# Side-chain changes in a minibinder against formylmethanofuran dehydrogenase

The target, a bacterial formylmethanofuran dehydrogenase or one domain of it: MAENNKSILNFNELLDESVKIHRHLCPGQVLGVRLSILGLKMIGIEDPRGKNRKDFIVFVEIDRCATDAIQSVTGCSLGKRSLKFLDYGKMAATFLNQKTKKAVRILVKEESKNKAKNYFPEIENKYECQLEAYKIMPDEELFQWEEVRVDVPEEDMPGRPIRRIQCEKCGEHVQDKRDVEIDGKLFCKACAGKGYYSREARKPGSS

The starting binder, 79 residues long: SRRSAFIRLASYELRRLARGANHANEAMMEALHEYVRSVRAIRQEDLPNADRFRRELIQRVRERFAEARRRDEEYVAAQ

This is the structural model for those sequences.
Amino acid sequence: MAENNKSILNFNELLDESVKIHRHLCPGQVLGVRLSILGLKMIGIEDPRGKNRKDFIVFVEIDRCATDAIQSVTGCSLGKRSLKFLDYGKMAATFLNQKTKKAVRILVKEESKNKAKNYFPEIENKYECQLEAYKIMPDEELFQWEEVRVDVPEEDMPGRPIRRIQCEKCGEHVQDKRDVEIDGKLFCKACAGKGYYSREARKPGSS
Amino acid sequence: SRRSAFIRLASYELRRLARGANHANEAMMEALHEYVRSVRAIRQEDLPNADRFRRELIQRVRERFAEARRRDEEYVAAQ
Repeated sequence: MAENNKSILNFNELLDESVKIHRHLCPGQVLGVRLSILGLKMIGIEDPRGKNRKDFIVFVEIDRCATDAIQSVTGCSLGKRSLKFLDYGKMAATFLNQKTKKAVRILVKEESKNKAKNYFPEIENKYECQLEAYKIMPDEELFQWEEVRVDVPEEDMPGRPIRRIQCEKCGEHVQDKRDVEIDGKLFCKACAGKGYYSREARKPGSS
Repeated sequence: SRRSAFIRLASYELRRLARGANHANEAMMEALHEYVRSVRAIRQEDLPNADRFRRELIQRVRERFAEARRRDEEYVAAQ
């Protein structure tokens, strides 16, 4: 049977484009491109950066070079609100088709690192061996996947901000329900004790 | 060893074949995986003819790639 090869995505072109953006070729770049091709196919997206650019959302669980490749291939980004970062430290991404609601989570198998030499036993450098092997390993050897359900809160959807408030402590504006309510008052996360930075104390005479 | 030399040459050719593939194309990827399986399955008694064995595997991949490209061209033309 002539198997239906409907993909118009080209791995080598996508990898080259991703490397130009990332400024470095690494095994993670190869994995990210492969993962994205698989994920887009599984949710039925053929033209992710063109006619389908608004039809899906991608969730990434790690901020490593594979995520740069995912961003490059899919055209999703934080600013478009089509790329969501959830800092779990896992080499995984979820592809959600917004029209069909189909979602597939794809995880990179850690053991694939050890199988690279089965393909290229003559390549001594482990990094180079992984890079070449990741280009040809079957999807089932590189990844595991499962259909999942993803409910995207209204405030996380692409589009205009749905709410803006002013923090009652610092006066800074907060969009998209990222504020915290304490005893009927609204604060930014930093003022509610969930900040990622500490303010520097002012020294006498430093002004 | 004769097996080690065969594996080295087959791995070199795998890199070249892979550069000619669209890795998003399932038929091309299956052709590469069959090449890998066939290389791994070489028996001691086949090693005296390893060069012919390897060339035959490479030709089979090339034929399957050509067919897969034709299918891709037909798909694109139908869009």

The site on the target includes a stretch from Ser7 to Asn12, a helical surface bearing Ile37 and Lys41, a segment from Asn118 to Ile123, and the region around Glu128, Lys135, Ile136 and Pro138. All structures and binding effects here come from computation rather than measurement.

Each mutant is made from the working design, the best sequence so far, and compared with it. Changed residues always belong to the binder. The first working design is the starting binder, which cannot be placed reliably on the target.

1. Changing Asn25 to His and Glu26 to Arg is expected to weaken binding. These neighbours sit where a loop enters helix 2, and the second change reverses a charge. Neither design has a dependable placement, so contacts cannot explain the loss.

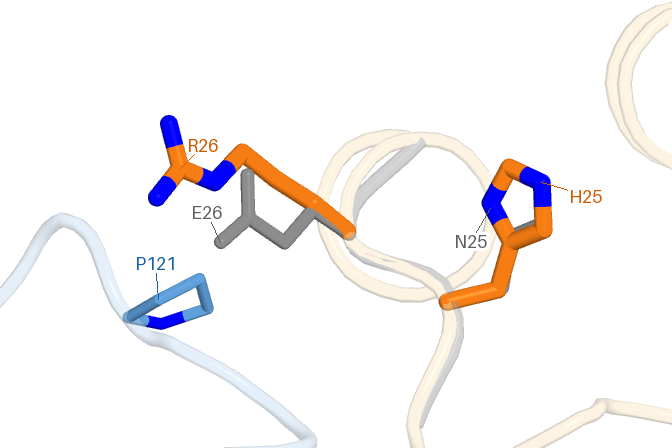
Asn25 to His and Glu26 to Arg near target Pro121, with old side chains gray, new ones orange and target residues blue. Here and below, any dashes link polar atoms that lie close in one sampled model; the description keeps to bonds found in a majority of the models.

2. Should the binder carry Arg15 to Val and Asn22 to Ser, its predicted affinity will fall. Helix 1 loses a long, positive side chain, and the following loop trades an amide for a shorter hydroxyl. The binding mode remains uncertain, and the starting binder stays.

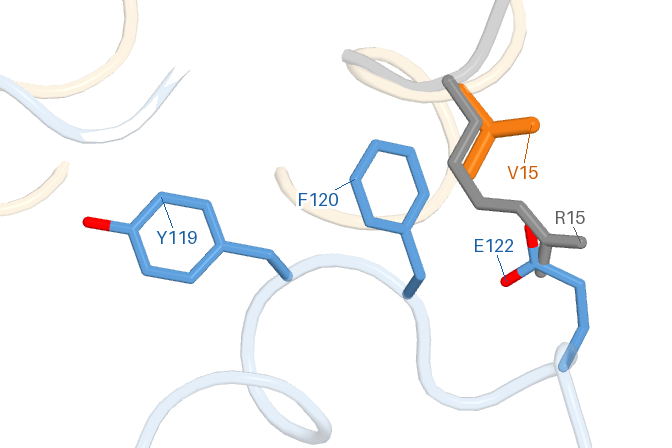
Arg15 to Val with target Tyr119, Phe120 and Glu122.

3. As far as modelled binding goes, Gln44 to Glu is highly beneficial. The binder now takes a well-defined position, yet Glu44, in the loop after helix 2, makes no lasting contact with the target. The added negative charge may act indirectly, perhaps through the binder's own fold. This mutant becomes the working design.

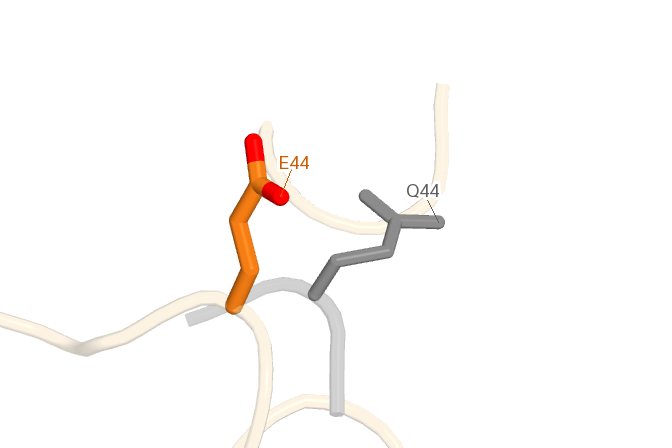
Gln44 to Glu, with no target residue close enough to be drawn.

4. With Ser11 to Gln and His33 to Met installed, the binder is predicted to be far inferior. In the working design, Ser11 on helix 1 rests against target Phe120 and Pro121 and hydrogen-bonds to Glu122. His33 on helix 2 hydrogen-bonds to the backbone of target Ile136 and lies against Pro138. Glutamine may be too long, and methionine cannot replace histidine's bond. Either could explain why the mutant has no clear placement.

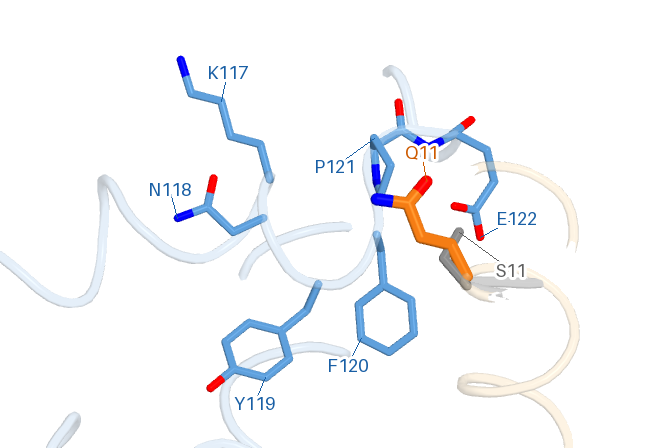
Ser11 to Gln beside the target segment from Lys117 to Glu122.

5. Changing Asn22 to Met and Tyr75 to Lys is expected to weaken binding sharply. The loop's Asn22 hydrogen-bonds to the backbone of target Leu9 and Phe11, while Tyr75 on helix 3 covers target Ser7 and Ile8. The mutant gives up both the amide and the aromatic ring, and no longer docks convincingly.

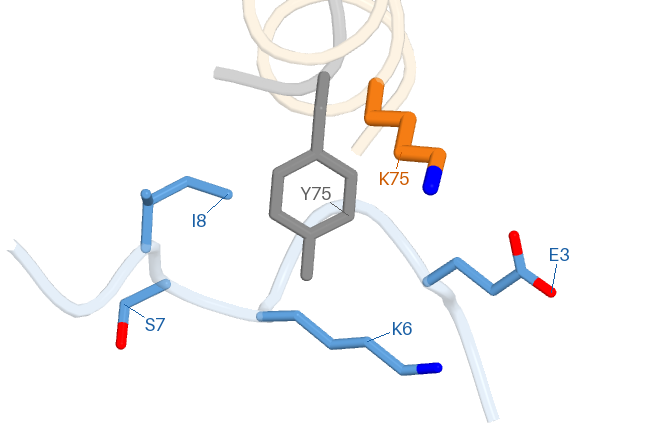
Tyr75 to Lys with target Glu3, Lys6, Ser7 and Ile8.

6. Should the binder carry Arg8 to Lys and Ala18 to Arg, both on helix 1, its computed affinity will fall steeply. Lys8 leans on target Glu122, which Arg8 only grazes. Where Ala18 just brushes target Ile136, Arg18 presses on Phe11, Lys135 and Ile136 and bonds to the Lys135 backbone. However, the binder shifts, losing its Asn22 hydrogen bonds and the contact of its Arg15 with target Ile123. The new contacts appear to cost more valuable ones.

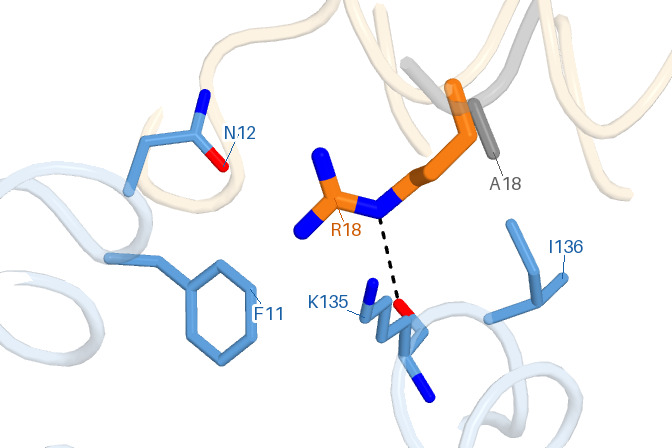
Ala18 to Arg with target Phe11, Asn12, Lys135 and Ile136.

7. For predicted binding, the pairing of Tyr12 to Phe and Arg19 to Ser is beneficial. Both helix 1 positions touch the target only lightly before and after, position 12 at target Glu122 and position 19 at target Asn12. A backbone hydrogen bond from binder Ala21 to target Asn12 disappears, so the contacts do not explain the gain. Both changes enter the working design.

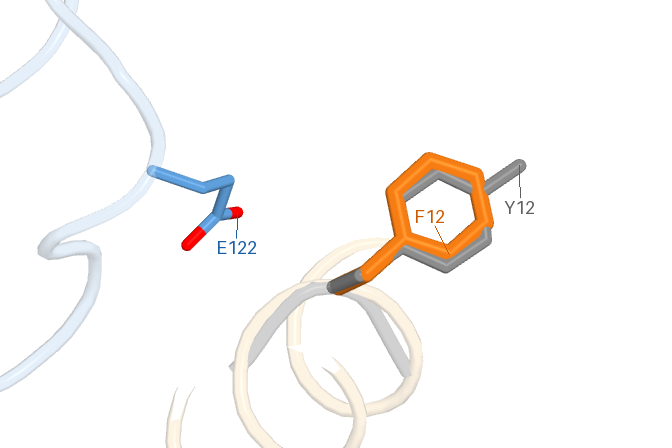
Tyr12 to Phe beside target Glu122.

8. With Leu14 to Glu and Arg40 to Lys installed, the mutant is modelled as a much poorer binder. Leu14 on helix 1 nestles against target Phe120 and Ile136, and Arg40 on helix 2 hydrogen-bonds to the backbone of target Asn118. The mutant has no reliable placement. A carboxylate probably suits those two hydrophobic side chains badly, though the lysine may contribute.

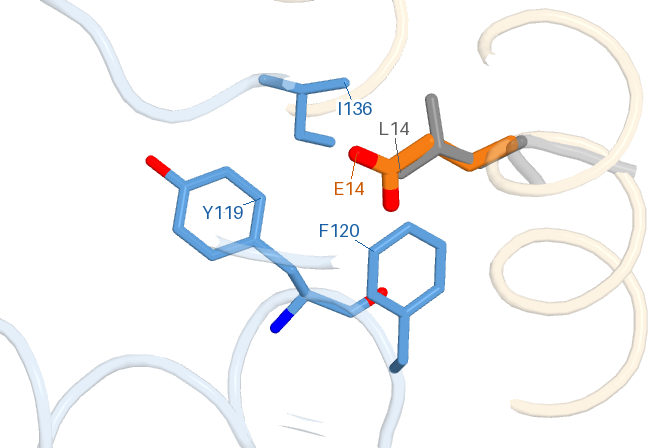
Leu14 to Glu with target Tyr119, Phe120 and Ile136.

9. Changing Met29 to Tyr and Leu32 to Ile, both on helix 2, is expected to weaken binding greatly. Met29 rests on target Ile136, whereas Tyr29 lies on Pro138 and bonds to the Asp139 backbone. Ile32 meets target Ile136 more fully than Leu32 does, and binder Ala21, His23 and Tyr75 also gain contacts. These gains leave the loss unexplained, although flexible methionine may simply fit better.

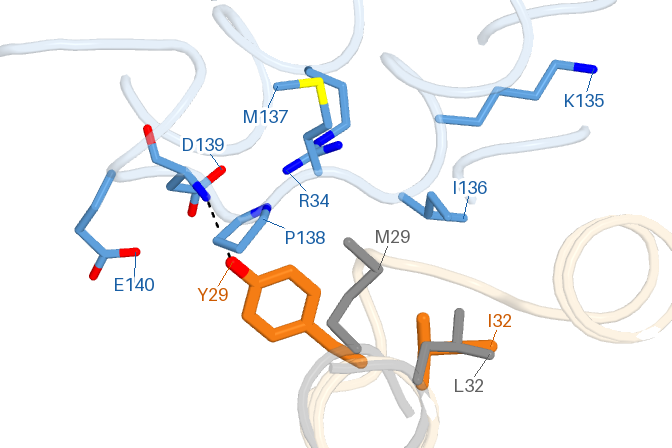
Met29 to Tyr and Leu32 to Ile with target Arg34 and Lys135 through Glu140.

10. Should the binder carry Arg8 to Ala and Arg15 to Pro, its predicted affinity will drop sharply. Arg8 only skims target Pro121 and Glu122, but Arg15 lies along target Phe120, Ile123 and Glu132 and forms a salt bridge with Glu128. Proline removes that charge and probably distorts helix 1. No clear binding mode remains.

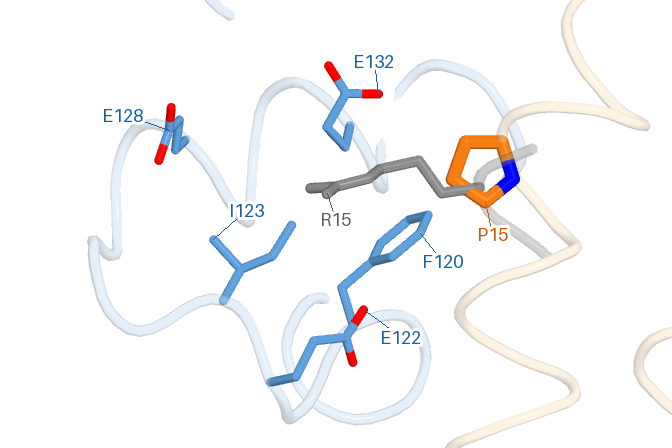
Arg15 to Pro with target Phe120, Glu122, Ile123, Glu128 and Glu132.

11. As far as computed binding goes, His33 to Tyr with Arg40 to Glu is highly detrimental. Both original side chains hydrogen-bond to the target backbone, at Ile136 and Asn118 respectively. Tyrosine puts its polar group farther out, and glutamate cannot donate a hydrogen bond as arginine does. Either may be why this mutant cannot be placed with confidence.

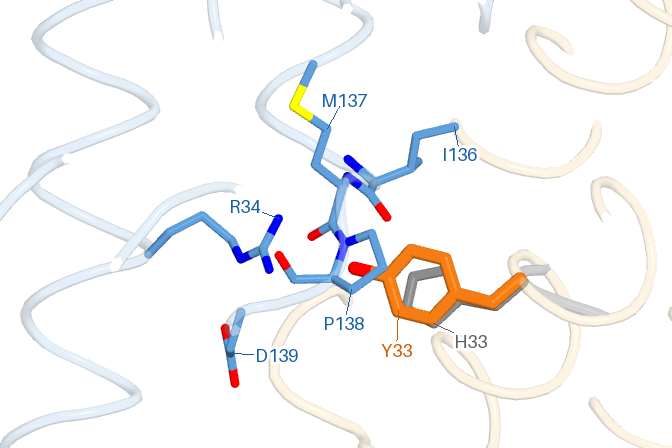
His33 to Tyr with target Arg34 and Ile136 through Asp139.

12. With Phe12 to Leu and Arg40 to Lys installed, the binder is predicted to be inferior. Leu12 loses the ring's light touch on target Glu122, and Lys40 merely brushes target Asn118 where arginine makes a hydrogen bond. A new backbone bond from binder Ser19 to target Asn12 does not appear to make up for the shorter side chains.

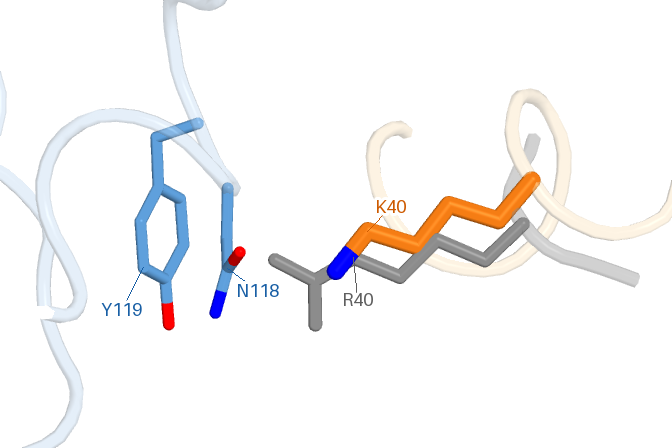
Arg40 to Lys with target Asn118 and Tyr119.

13. Changing Ser19 to Arg and His23 to Phe is expected to improve binding. The loop's His23 sits against target Phe11 and Lys135 and bonds to the Lys135 backbone. Phe23 gives up that bond but extends the packing to target Ile136. Binder Ala24 trades target Ile37 for Phe11, and binder Tyr75 loses a hydrogen bond to target Glu46. Since the restored Arg19 makes no lasting contact, the more hydrophobic ring is a plausible cause, though it is not tested alone. Both changes are carried forward.

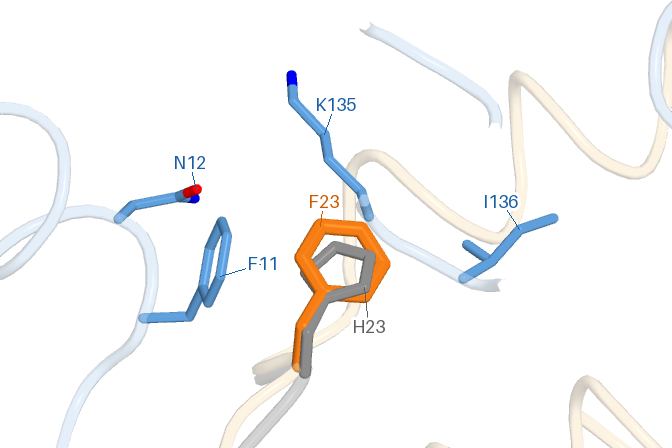
His23 to Phe with target Phe11, Asn12, Lys135 and Ile136.

14. Should the binder carry Glu26 to Gln and Arg40 to Leu, its modelled affinity will fall. Glu26 forms a salt bridge with target Lys41, which neutral Gln26 hardly reaches. Arg40 now only grazes target Asn118 and Tyr119, and Leu40 loses even that. Binder Ala24 regains target Ile37, but the missing charge pair may matter more.

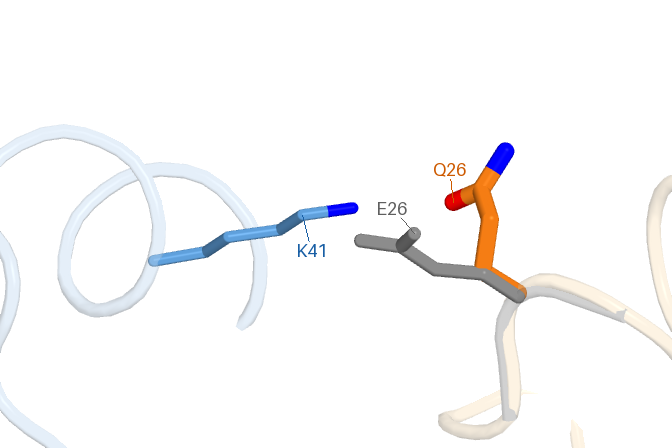
Glu26 to Gln beside target Lys41.

15. For predicted binding, Phe23 to Leu with Arg40 to Trp is strongly detrimental. Leucine may be too small to span target Phe11, Lys135 and Ile136 as the ring does, and tryptophan adds bulk near target Asn118 and Tyr119. With the mutant's position uncertain, the two effects cannot be separated.

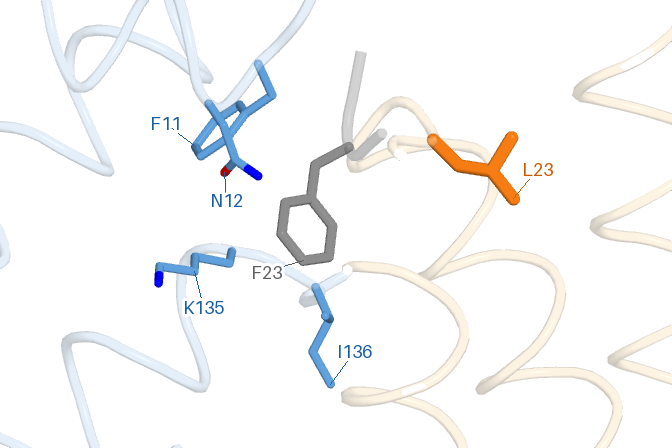
Phe23 to Leu with target Phe11, Asn12, Lys135 and Ile136.

16. With Ala50 to Ile and Tyr75 to Lys installed on helix 3, the binder is expected to prove far inferior. Ala50 has no regular target partner, while Tyr75 lies on target Ser7 and Ile8. As in mutant 5, a defined placement is lost. The shared change suggests that lysine is a poor substitute for this ring.

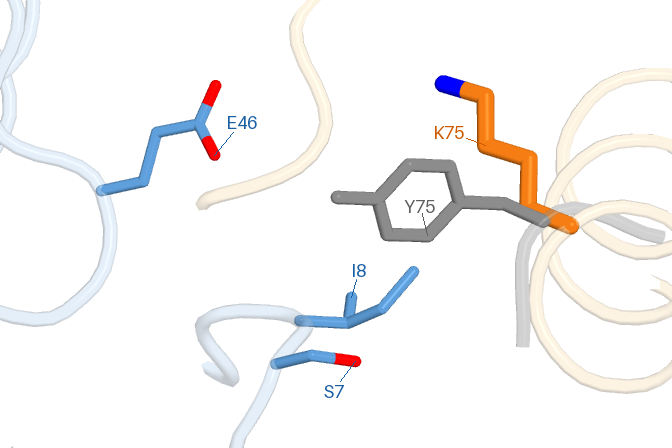
Tyr75 to Lys with target Ser7, Ile8 and Glu46.

17. Ala18 to Val is expected to weaken binding severely. Alanine only just meets target Ile136, yet this single change leaves the binder without a dependable placement. Together with the shift seen with Arg18 in mutant 6, this suggests that there is little spare room here.

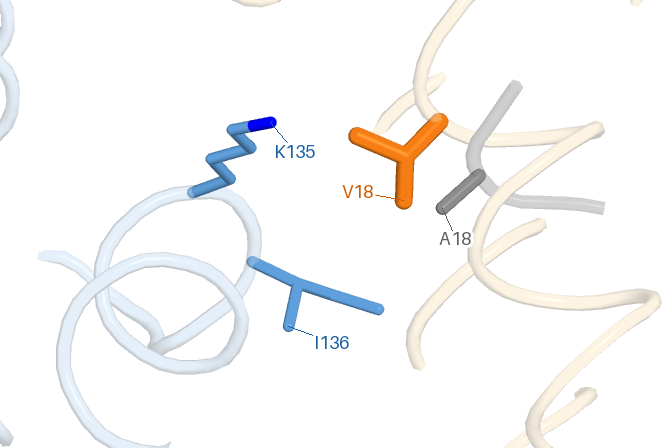
Ala18 to Val with target Lys135 and Ile136.

The best design is mutant 13, which has a confidently modelled interface and is predicted to bind far better than the start. Its net changes are Tyr12 to Phe, His23 to Phe and Gln44 to Glu.

Its sequence: SRRSAFIRLASFELRRLARGANFANEAMMEALHEYVRSVRAIREEDLPNADRFRRELIQRVRERFAEARRRDEEYVAAQ

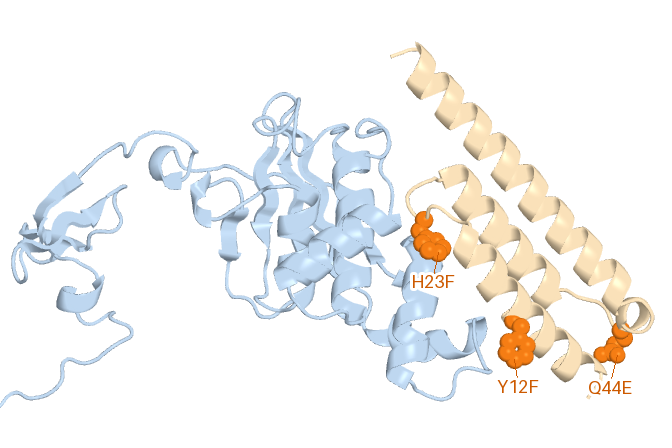
The whole final complex, with the target pale blue, the binder pale orange and side chains that differ from the start as orange spheres.

The predictions favor a binder that covers target Phe11, Phe120 and Ile136 with hydrophobic side chains, here Leu14, Phe23 and Met29, and lays Tyr75 over target Ser7 and Ile8. Around these, they favor hydrogen bonds to the target backbone from Ser11, Asn22 and His33, and salt bridges from Arg15 to target Glu128 and from Glu26 to target Lys41. At or beyond the edge of the interface, they prefer binder Phe12, Arg40 and Glu44.

Most of these preferences are inferred from contacts and paired changes, and only Glu44 and the small Ala18 rest on single changes. The predictions argue against bulk at binder position 18, charge at 14 or 75, proline at 15, and new contacts that come at the expense of the Asn22 hydrogen bonds.